The target was a fibrinogen C-terminal domain-containing protein from a viral metagenome.

Target sequence: MSRGAGRGNVIIDSLPDNKYKVSDVDNAGDPEYCGFLHASGGWYIIEITGGTEYRYAKGDADYATNWTGRAELSYGYYSETF

Starting antibody Fv, numbered sequentially along each chain: VH: EVQLQESGPSLVKPSQTLSLTCSVTGDSISDYGWSWIRKFPGNKLEYMGYIDPNGDTDYHPSLKSRISITRDTSKNQYYLQLNSVTTEDTATYYCARKSGEYWGQGTSVTVSS VL: DIVLTQSPATLSVTPGDSVSLSCRASQSVGLYLHWYQQKSHESPRLLIKYAKTLLSGIPSRFSGSGSGTDFTLSINSVETEDFGMYFCQQTDSNPYTFGGGTKLEIK

Predicted complex (target, then binder):
């Protein structure tokens, strides 16, 4: 298993709505974060730990505030979040 | 620089409600997550719960029926309310950023008749 | 609840020694394991987040390793300011839990 090489390798097409677009990436440390924003204001953020463990947080509004606080959101597995 | 300070009573009677305040300076509380943790006599730490930037709360299941964590962004404060306390709630209570990077000094609370 | 078992309960060393502290989880927590130091009359201080990531301002003699159920905090060449309690914490599942701690004391 390759570690650290998996930055941004999440398969986006498996998510509920393919109209989400990447808005922000924080890959300066570990965990890494990728923020996705829908035109309606809905969003989700992926927390990637060790390049191999993916957890999700989502919301309906206030993406900028939640991106600022991304490290402190309530992250869960895909099936628990969506 | 981010600083947190707990305040509230040091003595509470059984069956009453423990109410604590955490005052935060250096950051807006709406941008981050905020926790309450307590340390029992004997050095056991218990994570009581948190409120996240989205305003969602998550509580220790054993406390869920009697705990409330809230915030007031205009005062830059967040709060712990613990109802129906018993002597087993005697502990040092800490407020902390959810990340664990910043902690208050802790406040000792005794529950006694 | 995920139980975190720390060993040894007490570790007596001379400054300059290198040491390892163990934390074992009752079920996998992935990399969602963090290390704190708490000295007498002080609040906990986060040293390492997500098993291996050293916090800014923490001396490089501290390091973390492990994943899943077995984790180690290592201190290379213990200094006098390092004596105190060390706790591990998991944030993989609710409730978040702490280990019982390891006391690092001067021999």

All structures and effects on binding described here were computed rather than measured.

## Design 1: heavy-chain 31 and 56

Heavy-chain D31→E in CDR-H1 and D56→K in CDR-H2 were together predicted to improve binding over the starting design. E31 still packed against the target's helical T68, though it lost a backbone hydrogen bond to target G69. K56 reached the target loop at S74, where D56 had made no steady contact, and heavy-chain D52 gained a hydrogen bond to that serine's backbone. Better coverage of the loop may have helped, but neither edit was tested alone. This design became the incumbent.

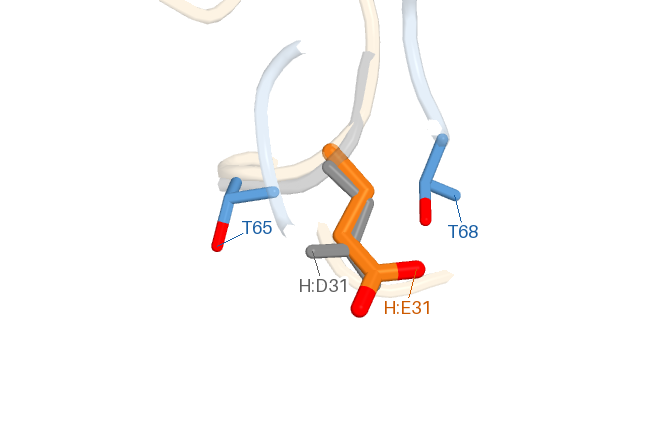
Heavy-chain D31→E beside target T65 and T68, with the old side chain gray, the new one orange and target residues blue. In every panel, a dashed line is a polar contact in that particular model; the description keeps to bonds found in a majority of the models.

## Design 2: heavy-chain 52 and light-chain 30

Heavy-chain D52→Y with light-chain G30→S was predicted to diminish binding sharply. D52 had packed against target L73 and hydrogen-bonded to the S74 backbone, while G30, in CDR-L1, only grazed target E53. A bulky ring might not fit where the small carboxylate had, but the variant could not be placed reliably, so the cause stayed uncertain. Both edits were dropped.

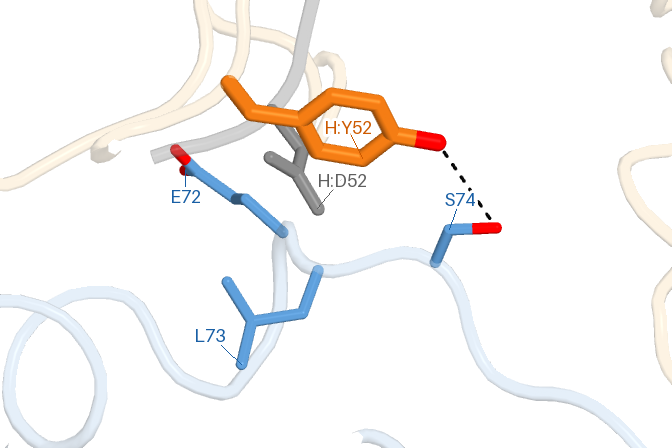
Heavy-chain D52→Y near target E72, L73 and S74.

## Design 3: heavy-chain 50 and 52

Two CDR-H2 edits, heavy-chain Y50→F and D52→E, came out behind the incumbent in the prediction. Without a hydroxyl, F50 lost the hydrogen bond to target S74 and scarcely met that residue. E52 kept the aspartate's contacts, but heavy-chain N54 lost its backbone hydrogen bond to target N66. Either edit could have unsettled the loop, and neither was kept.

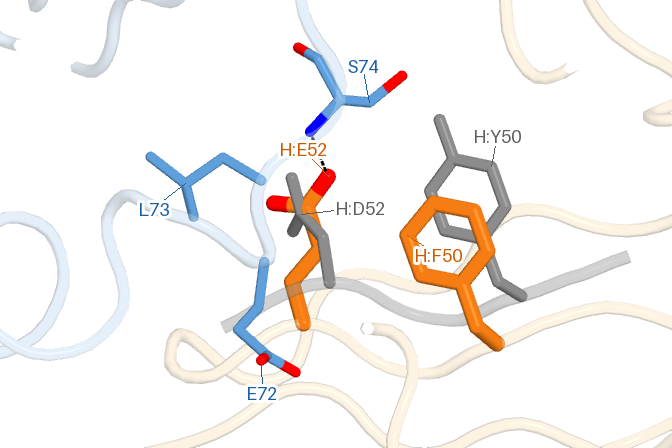
Heavy-chain Y50→F and D52→E near target E72, L73 and S74.

## Design 4: heavy-chain 33 and light-chain 32

Heavy-chain G33→R and light-chain Y32→R were jointly predicted to impair binding. R33 kept the backbone hydrogen bond to target E72 and added one to target N66. R32 traded the tyrosine's hydrogen bonds to target E47 and T49 for salt bridges with E47 and E53, but lay near the like charge of target R55. The binder also shifted, pulling heavy-chain D52 off the target loop. The new charge pairs apparently did not repay these costs, and the incumbent stood.

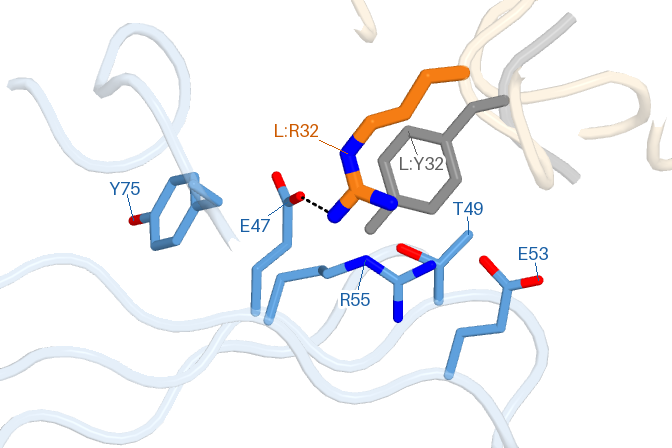
Light-chain Y32→R among target E47, T49, E53, R55 and Y75.

## Design 5: light-chain 50

On its own, light-chain Y50→R in CDR-L2 was predicted to diminish binding. The arginine packed against target P31 and T49, as the tyrosine had, and added a hydrogen bond to the target D30 backbone. A flat ring may suit proline and threonine better than a flexible, charged chain does. Y50 was retained.

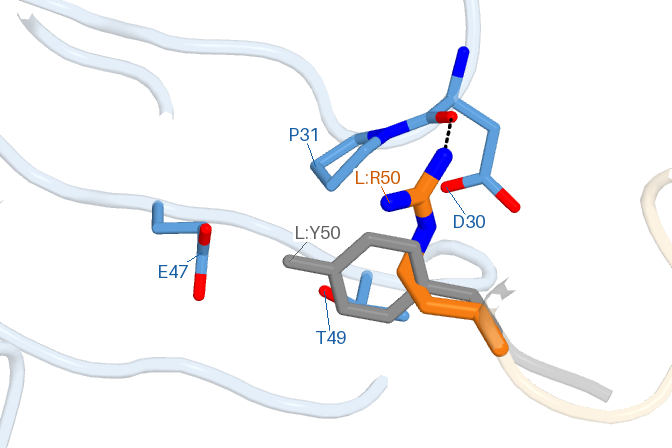
Light-chain Y50→R near target D30, P31, E47 and T49.

## Design 6: heavy-chain 32 and light-chain 30

The pairing of heavy-chain Y32→N with light-chain G30→Y was predicted to boost binding. N32 made only glancing contact with target E72, where the tyrosine had packed. Light-chain Y30, however, laid a ring against target E53, which glycine had hardly reached, and light-chain Y32 joined it there while losing its hydrogen bond to target E47. Covering this strand plausibly supplied the gain, although the edits were not separated. Both passed into the new incumbent.

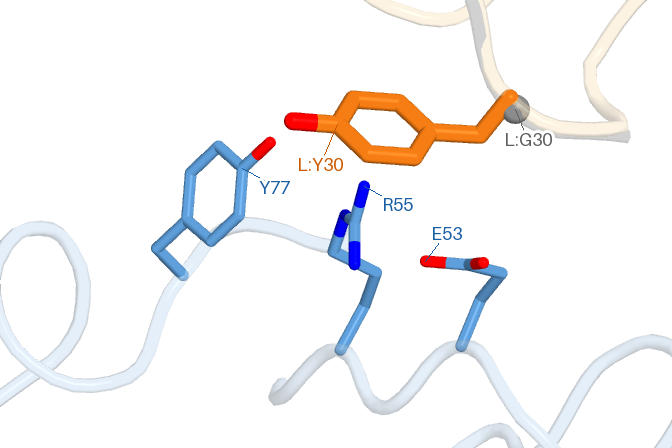
Light-chain G30→Y beside target E53, R55 and Y77.

## Design 7: heavy-chain 98

Heavy-chain K98→R, a conservative edit in CDR-H3, came out behind in the prediction. Both residues packed against target E72 and formed the same hydrogen bonds with E72 and the L73 backbone. The contacts did not explain the difference, and lysine stayed.

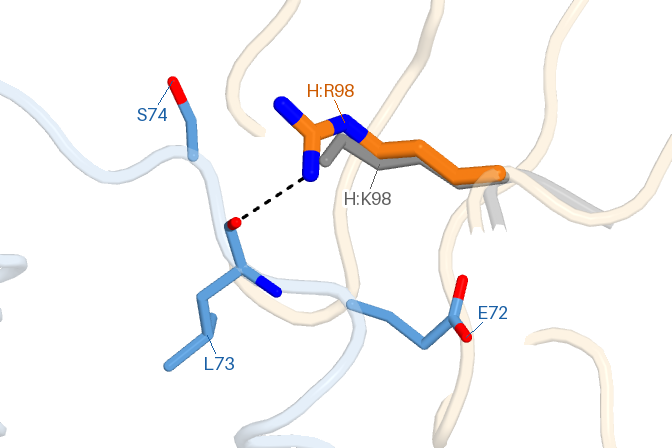
Heavy-chain K98→R near target E72, L73 and S74.

## Design 8: light-chain 32

A single edit, light-chain Y32→I, was predicted to impair binding severely. The tyrosine had spanned target T49, E53 and R55, and without it no dependable arrangement of the complex emerged. Isoleucine is shorter, branched and wholly nonpolar, so it probably could not cover this polar strand surface as the ring had. The edit was discarded.

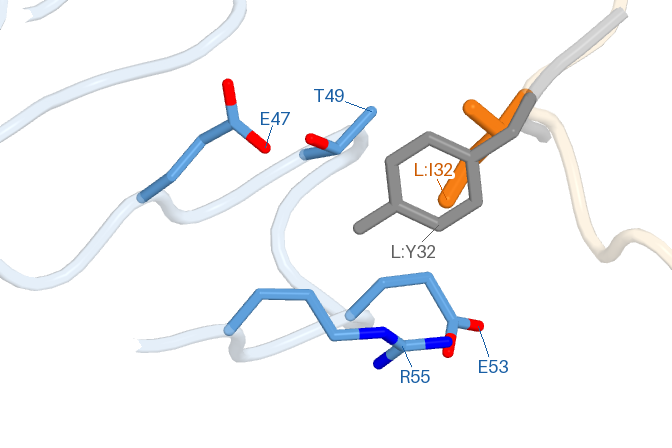
Light-chain Y32→I, laid onto the earlier design's pose, with target E47, T49, E53 and R55.

## Design 9: heavy-chain 33 and 53

With heavy-chain G33→S and P53→S, the design came out far behind in the prediction. G33 had offered a backbone hydrogen bond to target E72, and P53 had nestled against target G69, E72 and L73. Both residues have unusual backbone preferences, so serine might have reshaped either loop. The variant's placement was too uncertain to tell, and the incumbent was unchanged.

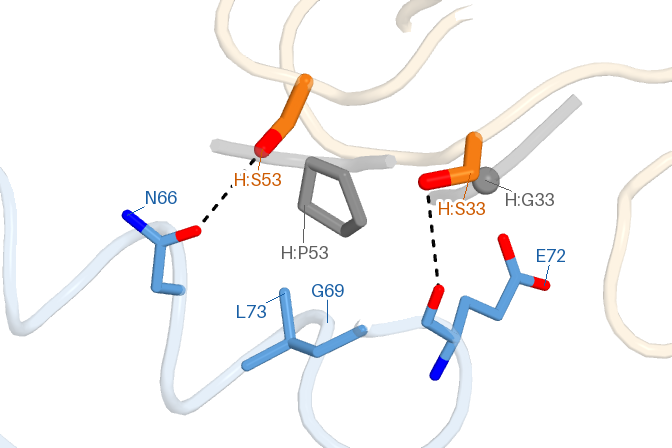
Heavy-chain G33→S and P53→S near target N66, G69, E72 and L73.

## Design 10: light-chain 30 and 31

Light-chain Y30→E and L31→Q, neighbors in CDR-L1, were predicted to diminish binding. E30 gained a salt bridge with target R55 and a hydrogen bond to target Y77, but pressed its negative charge against target E53. Q31 only brushed target T49, whereas leucine had packed against both T49 and E53. Repulsion and lost packing may have outweighed the polar gains. Neither edit went forward.

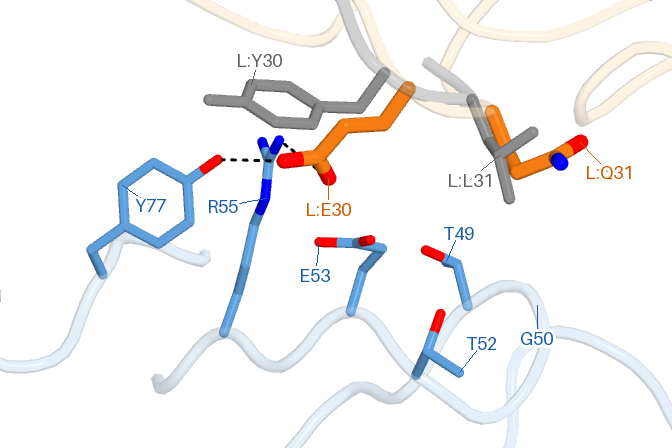
Light-chain Y30→E and L31→Q near target T49, G50, T52, E53, R55 and Y77.

## Design 11: heavy-chain 101

Shortening a CDR-H3 side chain by heavy-chain E101→D was predicted to improve binding. E101 had made no steady target contact, and D101 merely lay near the like charge of target E72. Heavy-chain N32 now packed against E72, but heavy-chain R97 lost its salt bridge there. These contacts offered no clear reason for the gain, which may have arisen within the binder's loop. The design became the incumbent.

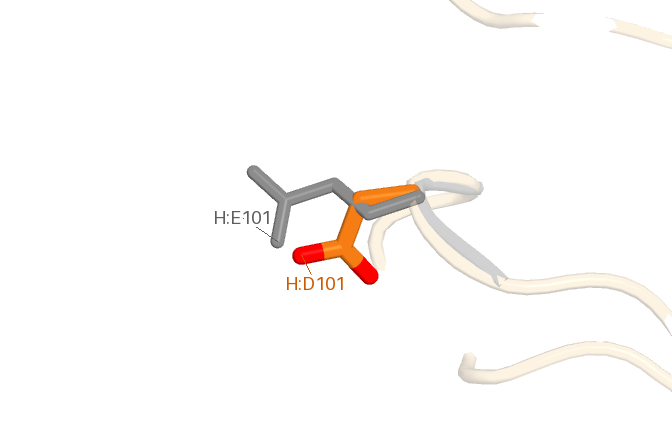
Heavy-chain E101→D, with no target residue close enough to be drawn.

## Design 12: heavy-chain 98 and light-chain 91

Heavy-chain K98→R, now combined with light-chain T91→G in CDR-L3, was predicted to impair binding. R98 again reproduced the lysine's contacts with target E72 and L73, and position 91 had no lasting target contact in either form. The result echoed design 7, again without an evident cause, and both edits were set aside.

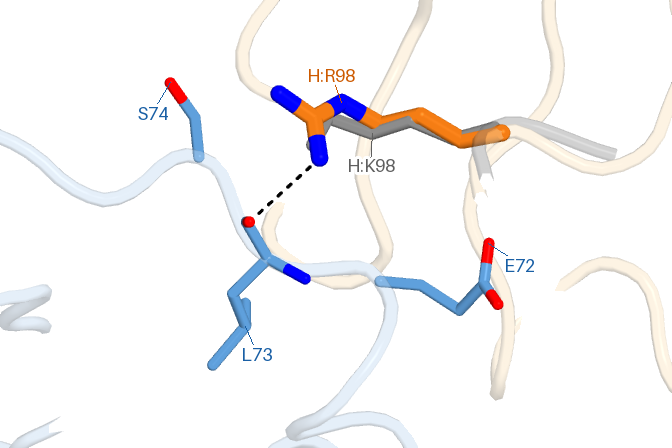
Heavy-chain K98→R beside target E72, L73 and S74.

## Design 13: heavy-chain 57 and 98

Heavy-chain T57→I in CDR-H2, together with heavy-chain K98→R, left predicted binding about the same. Neither T57 nor I57 engaged the target. R98 added packing against target S74, and heavy-chain R97 recovered its salt bridge with target E72. Since the other R98 designs had fallen behind, I57 may have indirectly offset a cost. The incumbent remained in place.

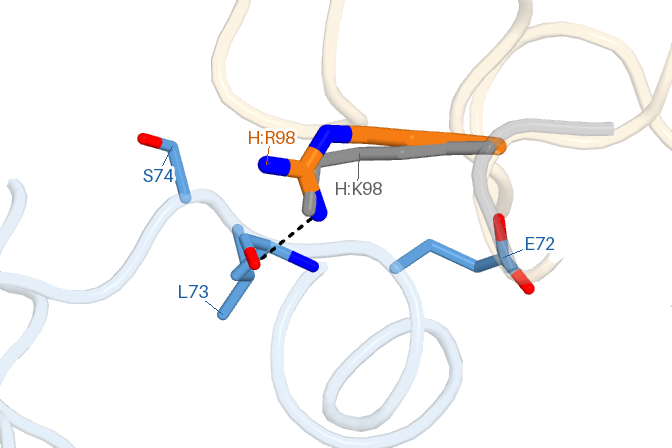
Heavy-chain K98→R with target E72, L73 and S74.

## Design 14: heavy-chain 32 and light-chain 30

Heavy-chain N32→Y and light-chain Y30→G, which reversed design 6, were predicted to diminish binding greatly. Heavy-chain position 32 packed against target E72 either way. G30, by contrast, barely reached target E53, and light-chain Y32 also let go of E53 while regaining hydrogen bonds to target E47 and T49. This pointed toward packing on E53 as the valuable feature, without isolating it. The incumbent kept N32 and Y30.

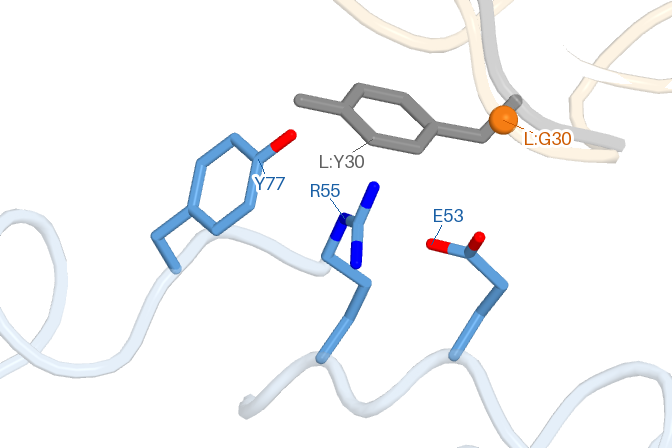
Light-chain Y30→G near target E53, R55 and Y77.

## Design 15: heavy-chain 53 and light-chain 30

The combination of heavy-chain P53→L and light-chain Y30→G came out far behind in the prediction. L53 still met target L73, but packed against T65 and N66 in place of G69 and E72, and heavy-chain D52 lost its hold on target L73 and S74. G30 again left target E53 largely uncovered. Both changes could have contributed, and neither was adopted.

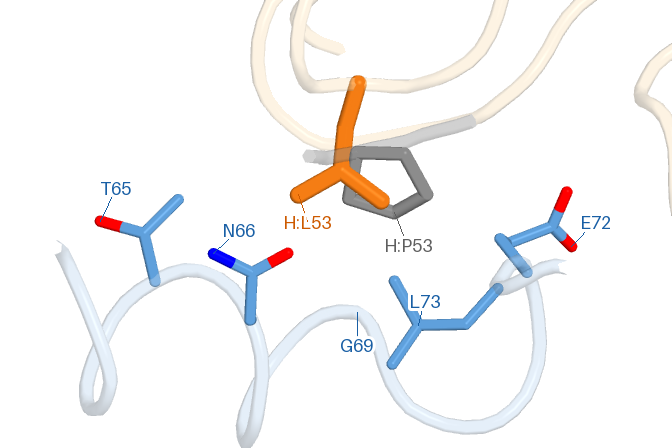
Heavy-chain P53→L among target T65, N66, G69, E72 and L73.

## Design 16: heavy-chain 50 and 57

Heavy-chain Y50→S with T57→I was predicted to boost binding. S50 gave up the tyrosine's packing and hydrogen bond with target S74, and I57 made no steady contact. Instead, heavy-chain D58 and K98 formed hydrogen bonds to S74, with K98 releasing the target L73 backbone, and heavy-chain R97 regained its salt bridge to target E72. Removing the ring, which F50 had retained in design 3, may have made room for these partners, though I57 could also have helped. This design became the incumbent.

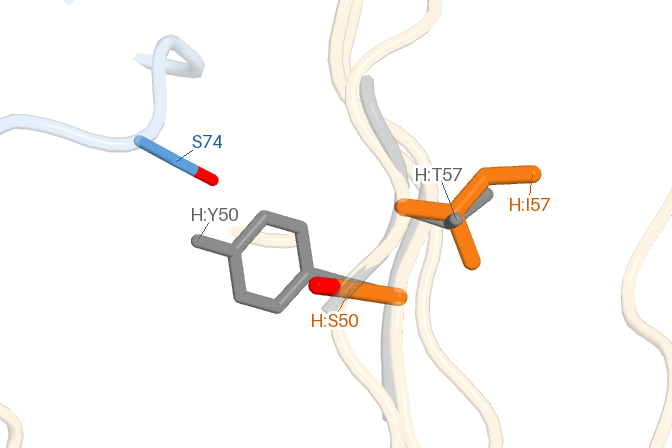
Heavy-chain Y50→S and T57→I with target S74.

## Design 17: heavy-chain 33

Tested alone, heavy-chain G33→S was predicted to impair binding severely. The glycine had only skimmed target E72, yet the serine variant gave no trustworthy complex. Simple crowding was an incomplete explanation, because the larger arginine had been accommodated, at a shifted position, in design 4. The loop may instead depend on glycine's backbone freedom. G33 was kept.

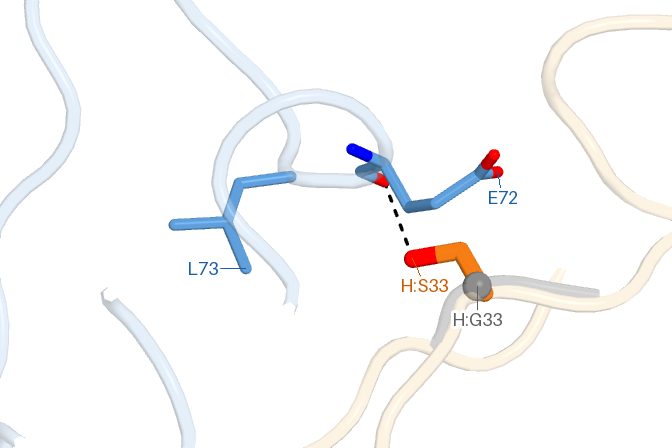
Heavy-chain G33→S near target E72 and L73.

## Design 18: heavy-chain 99 and light-chain 30

Heavy-chain S99→G in CDR-H3 and light-chain Y30→S were predicted to diminish binding sharply. G99 preserved the backbone hydrogen bond to target E72 but lost the one from serine's hydroxyl. S30 touched and hydrogen-bonded to target E53, though with much less surface than a ring offers. Either loss could have mattered, and both edits were dropped.

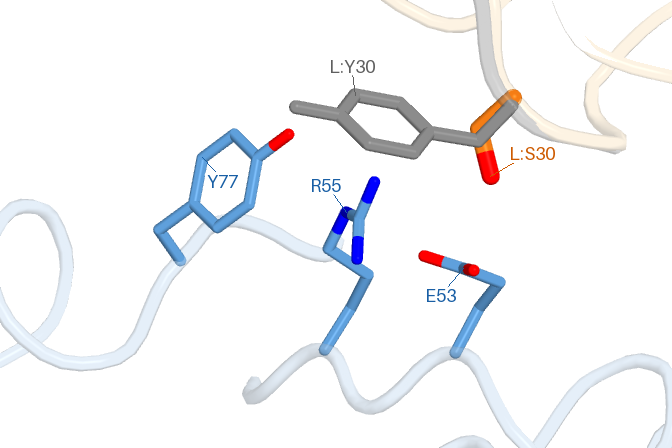
Light-chain Y30→S beside target E53, R55 and Y77.

## The final design and the target's preferences

Design 16 was the best overall, with a confidently modelled interface and far better predicted binding than the start. It carried heavy-chain D31→E, Y32→N, Y50→S, D56→K, T57→I and E101→D, plus light-chain G30→Y.

Final sequence: VH: EVQLQESGPSLVKPSQTLSLTCSVTGDSISENGWSWIRKFPGNKLEYMGSIDPNGKIDYHPSLKSRISITRDTSKNQYYLQLNSVTTEDTATYYCARKSGDYWGQGTSVTVSS VL: DIVLTQSPATLSVTPGDSVSLSCRASQSVYLYLHWYQQKSHESPRLLIKYAKTLLSGIPSRFSGSGSGTDFTLSINSVETEDFGMYFCQQTDSNPYTFGGGTKLEIK

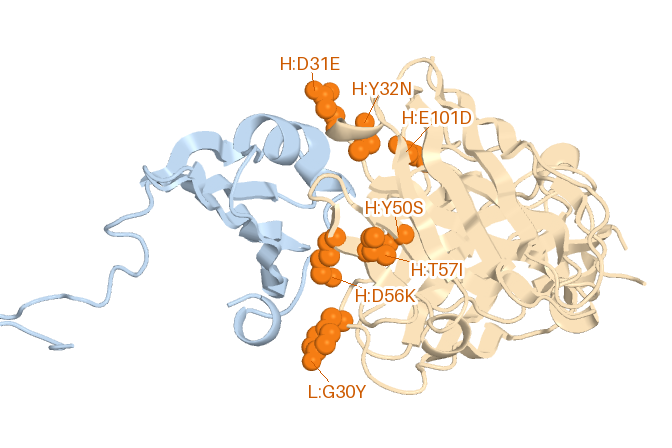
The whole final complex, with the target pale blue, the binder pale orange and side chains that differ from the start as orange spheres.

The predictions favored a heavy chain that surrounded target E72 and the adjoining L73–S74 loop. Heavy-chain R97 supplied a positive charge for E72, S99 a hydroxyl, and compact P53 close packing. Heavy-chain D52, D58 and K98 provided polar partners for S74, while E31 and N54 met the helix at target T65, T68 and N66. The favored heavy chain also had glycine at 33, a short acid at 101, and serine at 50 paired with isoleucine at 57.

On the target's strands, the predictions favored broad packing: light-chain Y30, L31 and Y32 over target T49, E53 and R55, and light-chain Y50 against target P31 and T49. Light-chain D92 supplied the counter-charge for R55.

The clearest edits to avoid, each predicted to impair binding alone, were heavy-chain G33→S and K98→R and light-chain Y32→I and Y50→R. Paired edits also argued against enlarging heavy-chain D52 or replacing heavy-chain P53 or light-chain Y30. Where the target mixed acidic and basic residues, the predictions favored keeping aromatic cover over exchanging it for new salt bridges.